Mutations at the interface between a nanobody and a PTS sugar transporter subunit IIA

The target is subunit IIA of a PTS sugar transporter from Sneathia, or possibly one domain of it. The binding site combines helical surface with neighboring loops. All structures and binding effects described here are computed, and none has been measured.

Target sequence: MYGVIVTAHGSLATGLESALKLVNGEMKNVKYCNFLETYTSEDIKEKIKKAIQELEDYEGIFILTDIMGGTPSNQAVLLSQNEKNIKVLGGVNFSMLYAAANAEGNMEVALKDILEEFKEVIGYFGQEEKSSEQALFSDGI

Starting nanobody sequence: QVQLQESGGGLVQPGGSLRLSCAASGSLSDLYFVGWYRQPPGKQREWVATIMSRGGIDYADSVKGRFAISRDNAKNTVYLQMNDLKPEDTAVYYCNAGTRYGWSWGQGTQVTVSS

The predicted pose of the binder on its target:
Amino acid sequence: MYGVIVTAHGSLATGLESALKLVNGEMKNVKYCNFLETYTSEDIKEKIKKAIQELEDYEGIFILTDIMGGTPSNQAVLLSQNEKNIKVLGGVNFSMLYAAANAEGNMEVALKDILEEFKEVIGYFGQEEKSSEQALFSDGI
Amino acid sequence: QVQLQESGGGLVQPGGSLRLSCAASGSLSDLYFVGWYRQPPGKQREWVATIMSRGGIDYADSVKGRFAISRDNAKNTVYLQMNDLKPEDTAVYYCNAGTRYGWSWGQGTQVTVSS
């Protein structure tokens, strides 16, 4: 089982917490770090660092961020440089969080599975036609 | 992986200016962001500034108002203009970039502000 840290702008991290609680209950392996309007980059760095320390007993840590290159992501990448088995991801949504929080097995395999599940939740609920569009999407997999 | 090469470091007196360059081996349009970081002597690497592919710019509080990040897509280069340099700005400066394949780092360029 892996530790998970969600860090994102505003209250997005705790917003995702509220959704995960509803679906899966409390999860001790997940920590949440909001980057609030009044925070400096040092403030969010210290929150992420504390969360990493609280999760040190897990096999590894997935750090889920909202925006690649945003301040939470930049601090997470810096903090991961000297740590084995920390993976930083961008573009967090509920499905990414759910998959990471329940991840098992080899970390590289788990990372691949999280990223594949991420692709599966982006979709369009239109009526399908037997057409070249269906063949095109199959080729894109 | 995109390859990044920093240049423009050197020795400067307090109050002086330097412009750092980060040249990318591929197109900047394929990058989600480019950032500048620095590692002061005996300290951990710290974030300095980031420019996003869609135009967002942010700075660390310690450099806000003195440093300016910019990019030139035609030259595949990101710049860090550093003004009003102070001894505490002495560090090895690194650029990094994010792509769909992960993060890439440059080799670093030394900036020394000597009083």

Numbering is sequential along each chain and follows no antibody scheme. The site centers on the target's Ile67 to Gly70 loop and the adjoining helical residues Thr71, Asn74, Val77 and Leu78. Initially, the binder's Tyr32, Phe33, Thr50 and Met52 cover the loop, while Tyr37, Arg45, Trp47 and Trp103 meet the helix. Binder Tyr37 and Thr50 hydrogen-bond to target Asn74, and binder Asp58 to target Thr71. Every mutation is in the binder, and each step is compared with the reference, the best design so far.

Once p.Met52Asn and p.Asp58Asn are made in CDR2, the predicted interaction is undermined. In the reference, Met52 rests on target Gly69 and Asp58 bonds to target Thr71. The variant has no reliable pose, so the cause is unclear, and the starting design remains the reference.

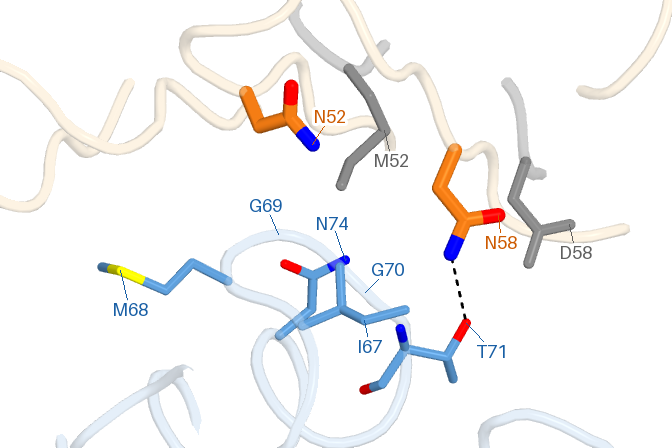
The p.Met52Asn and p.Asp58Asn mutations near target Met68, Gly69 and Thr71, with old side chains gray, new ones orange and target residues blue. Only one of the repeated predictions is pictured each time, with dashes for its possible hydrogen bonds; a bond that most other predictions lack is treated as absent in the text.

When p.Arg54Ala (CDR2) and p.Trp103Gln (CDR3) are introduced, predicted binding is weakened. Arg54 has no consistent target contact, whereas Trp103 lies against target Val77. A polar amide may suit that nonpolar patch poorly, but the variant cannot be placed with confidence and neither mutation is isolated.

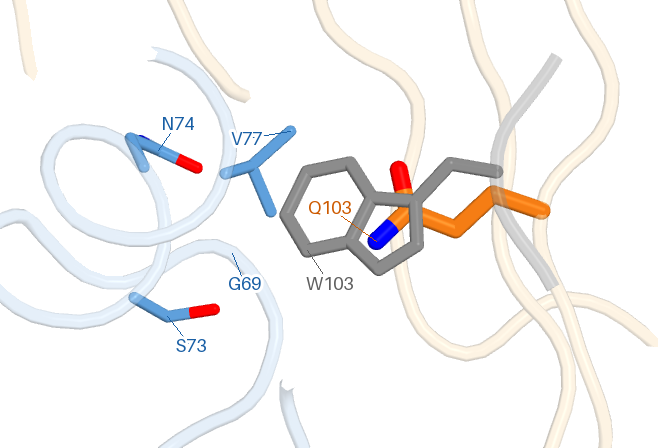
The p.Trp103Gln mutation with target Asn74 and Val77.

The pair p.Asp58Asn and p.Trp103Ile is predicted to be affinity-enhancing. Asn58 keeps the hydrogen bond to target Thr71 without a charge, Ile103 preserves the contact with target Val77, and the binder's Arg45 now reaches target Gln81. A compact aliphatic side chain plausibly fits well against valine, although the credit cannot be divided. Both mutations enter the reference.

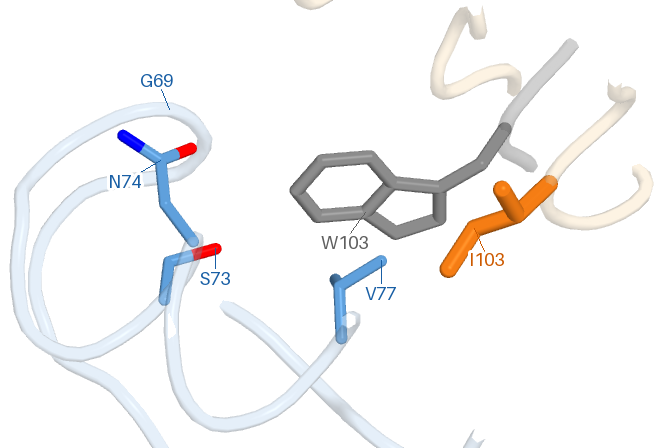
The p.Trp103Ile mutation with target Asn74 and Val77.

With p.Phe33Leu (CDR1) and p.Met52Thr, the nanobody is expected to bind worse. Phe33 covers target Met68 and Gly69 in the reference, and Met52 covers Ile67 and Gly69. The smaller replacements may leave this loop poorly supported, but no dependable pose is available to show it.

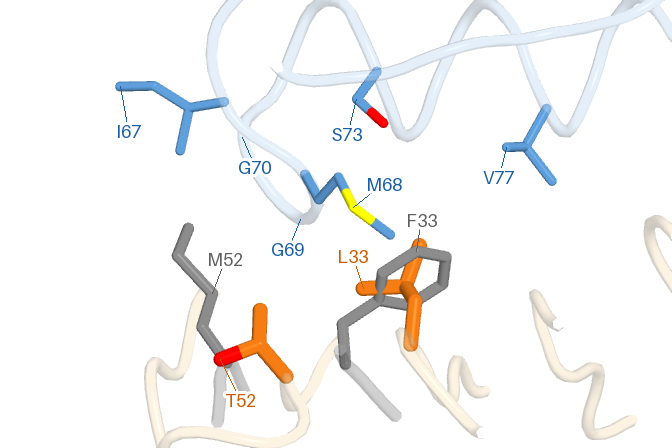
The p.Phe33Leu and p.Met52Thr mutations with target Ile67, Met68 and Gly69.

The computed effect of p.Tyr32Arg in CDR1 is detrimental. Arginine still lies against target Met68, as tyrosine does, but the binder's Asn58 loses its bond to target Thr71. A flexible, charged chain is probably a poorer partner for methionine than the tyrosine ring.

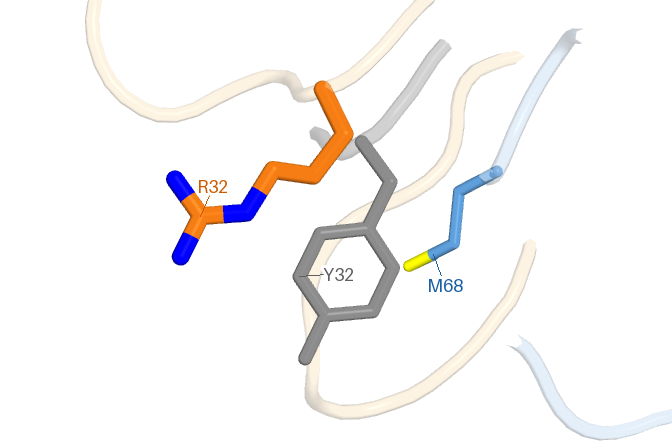
The p.Tyr32Arg mutation with target Met68.

Once p.Thr50Asn is made in CDR2, the modelled interaction is severely undermined. Thr50 fits against target Gly69 and Asn74 and hydrogen-bonds to the latter, while the variant finds no convincing pose. Asparagine can also form hydrogen bonds, so threonine's short, branched shape seems to matter.

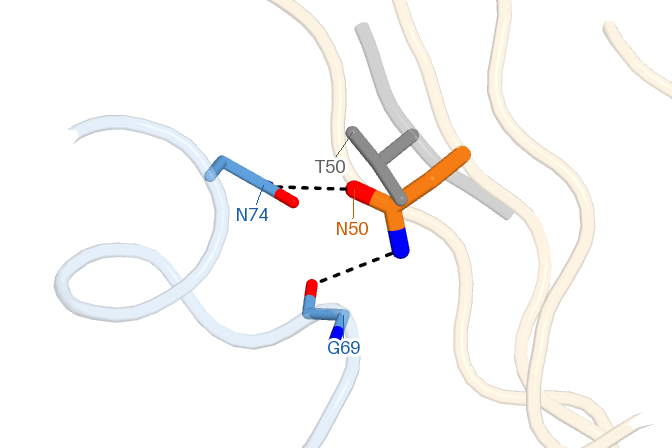
The p.Thr50Asn mutation with target Gly69 and Asn74.

Introducing p.Arg54Tyr and p.Asn58Thr weakens predicted binding. Neither residue at position 54 engages the target steadily. Thr58 only grazes target Thr71, where Asn58 forms a hydrogen bond, which suggests that the shorter side chain lacks the reach.

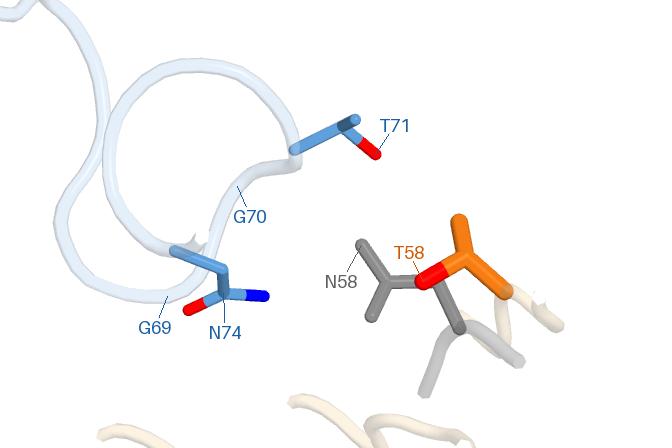
The p.Asn58Thr mutation with target Gly69, Gly70 and Thr71.

On its own, p.Met52Asn is predicted to be strongly affinity-enhancing, and it joins the reference. Packing against target Ile67 and Gly69 gives way to a hydrogen bond with the backbone of target Met68. The binder's Phe33 leaves Met68 and Gly69, but the new bond apparently outweighs this, as a glycine-rich loop tends to expose its main chain to polar partners. This design differs from the first step's variant only in having Ile103, so the value of the asparagine pair evidently depends on its context.

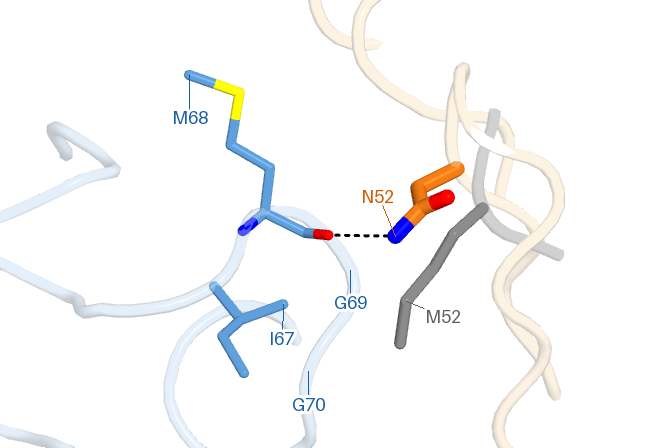
The p.Met52Asn mutation with the target loop from Ile67 to Gly70.

With p.Tyr32Ser and p.Asn96Gly (CDR3), the nanobody is expected to bind far worse, and its placement becomes uncertain. Serine removes the ring that covers target Met68, while glycine removes a side chain that only brushes target Val77 and may loosen the base of CDR3. Either change could be responsible.

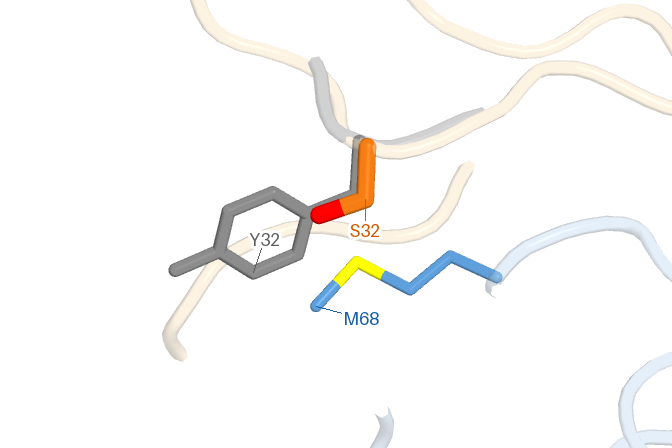
The p.Tyr32Ser mutation with target Met68, the variant being laid onto the reference pose.

The computed effect of p.Asn96Gln is highly detrimental, leaving no reliable pose. The marginal contact of Asn96 with target Val77 does not explain so large a loss from one added methylene group. The residue may instead help to shape CDR3.

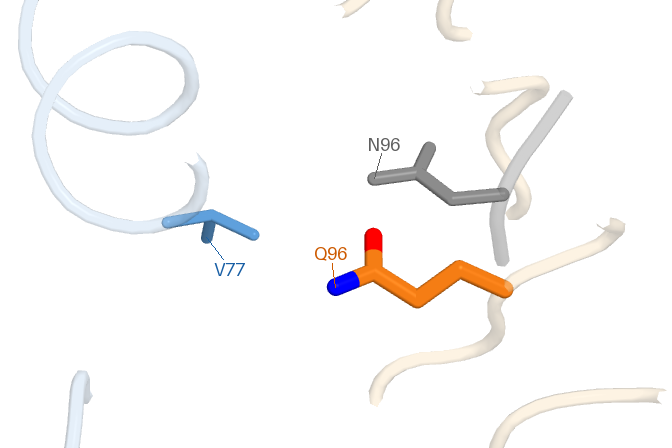
The p.Asn96Gln mutation with target Val77.

Once p.Tyr32Trp and p.Asn52Thr are made, the predicted interaction is undermined. Trp32 stays against target Met68, and the binder's Asn58 gains a bond to the backbone of target Gly69. Thr52, however, merely skims those two residues and loses the bond to the Met68 backbone, the likelier source of the decline.

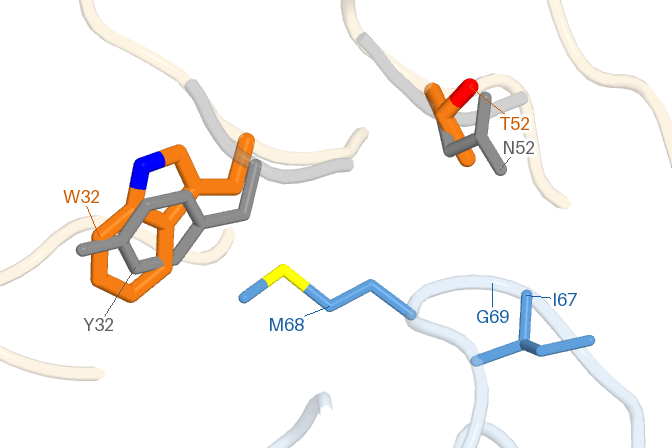
The p.Asn52Thr and p.Tyr32Trp mutations with target Ile67, Met68 and Gly69.

When p.Thr50Asn is introduced into the present reference, predicted binding is greatly weakened. Again, threonine's packing on target Gly69 and Asn74 and its bond to Asn74 give way to an uncertain pose. The preference for threonine thus holds with either methionine or asparagine at binder position 52.

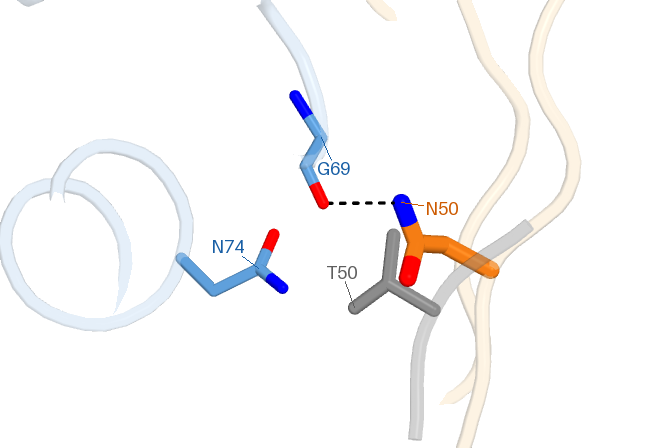
The p.Thr50Asn mutation with target Gly69 and Asn74.

The pair p.Phe33Tyr and p.Gly56Leu (CDR2) is predicted to be affinity-enhancing and is carried forward. Phe33 by now rests on target Val77, whereas Tyr33 lies on Gly69, where the absence of a side chain should let a ring approach closely. Leu56 lightly touches target Ile67 and Gly70, while Gly56 has no steady contact. The binder's Asn58 switches its bond from target Thr71 to the Gly69 backbone, its Asp61 meets target Thr40, and its Arg45 loses a hydrogen bond to target Gln81. Better coverage of the loop may explain the gain, but neither mutation is tested alone.

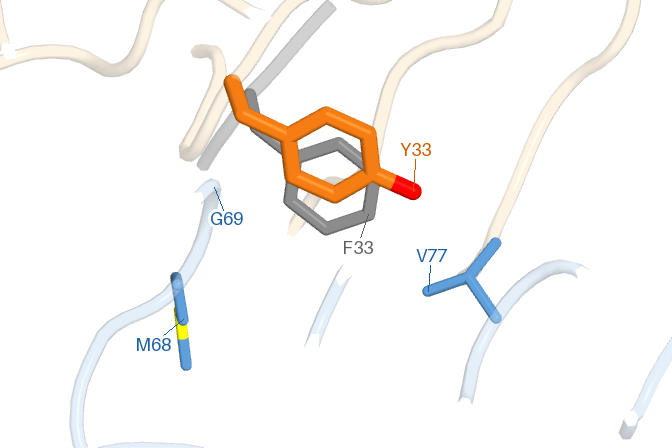
The p.Phe33Tyr mutation with target Met68, Gly69 and Val77.

With p.Tyr101Asp in CDR3, the nanobody is expected to bind about as well as before, and the reference stands. Neither side chain contacts the target consistently. The binder's Arg45 regains its bond to target Gln81, apparently to little benefit.

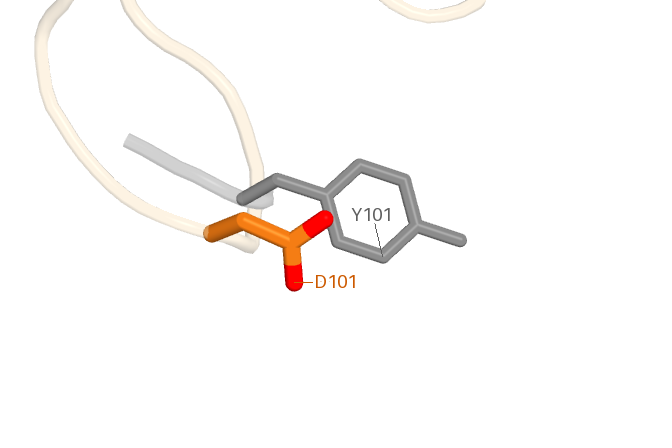
The p.Tyr101Asp mutation, with no target residue close enough to be drawn.

The computed effect of p.Asn52Ile with p.Asn58Tyr is highly detrimental. The two asparagines bond to the backbone of target Met68 and Gly69, respectively, and the variant has no credible pose. Isoleucine's side chain cannot hydrogen-bond, and tyrosine is probably too long to reproduce the amide's geometry.

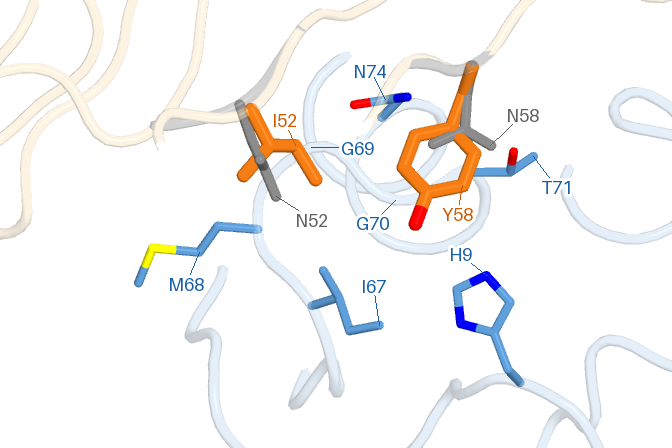
The p.Asn58Tyr and p.Asn52Ile mutations with target Met68, Gly69 and Thr71, the variant being laid onto the reference pose.

Once p.Thr50Arg and p.Asn58Glu are made, the modelled interaction is severely undermined, and no pose can be trusted. Longer, charged side chains replace the threonine bonded to target Asn74 and the asparagine bonded to the target's Gly69 backbone. Crowding and burial of charge are plausible causes.

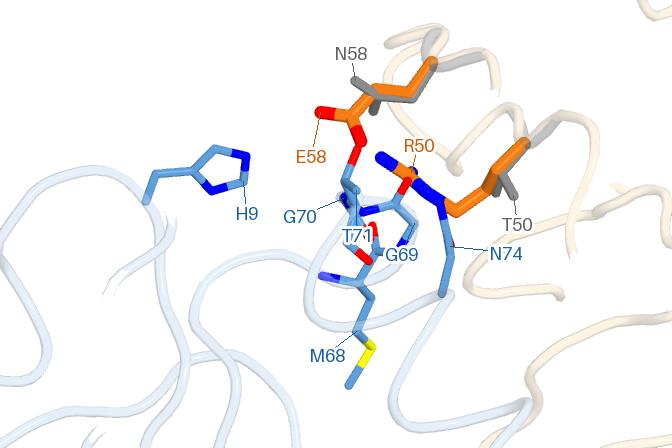
The p.Thr50Arg and p.Asn58Glu mutations with target Gly69, Thr71 and Asn74, the variant being laid onto the reference pose.

The best design overall carries p.Phe33Tyr, p.Met52Asn, p.Gly56Leu, p.Asp58Asn and p.Trp103Ile. It is predicted to bind far better than the starting nanobody, with a confidently modelled interface.

Final nanobody sequence: QVQLQESGGGLVQPGGSLRLSCAASGSLSDLYYVGWYRQPPGKQREWVATINSRGLINYADSVKGRFAISRDNAKNTVYLQMNDLKPEDTAVYYCNAGTRYGISWGQGTQVTVSS

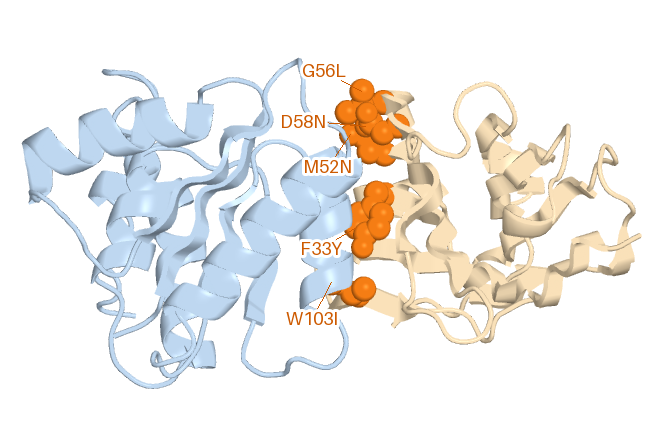
The whole final complex, with the target pale blue, the binder pale orange and side chains that differ from the start as orange spheres.

Against this target, the predictions favor a binder that both covers the Met68 and Gly69 loop and hydrogen-bonds to its backbone. Tyrosines at binder positions 32 and 33 supply the cover, the latter accompanied by Leu56, and asparagines at 52 and 58 supply the bonds. Position 50 calls for a small threonine bonded to target Asn74, and position 103 for a nonpolar residue such as isoleucine against target Val77. The binder's framework residues Tyr37, Arg45, Trp47, Asp61 and Trp105, none of them varied, complete the interface along target Thr40, Ser41, Thr71, Asn74, Leu78 and Gln81. The predictions argue against arginine at 32, larger side chains at 50, giving up the amides at 52 and 58, and replacing Asn96, however slight its contact appears.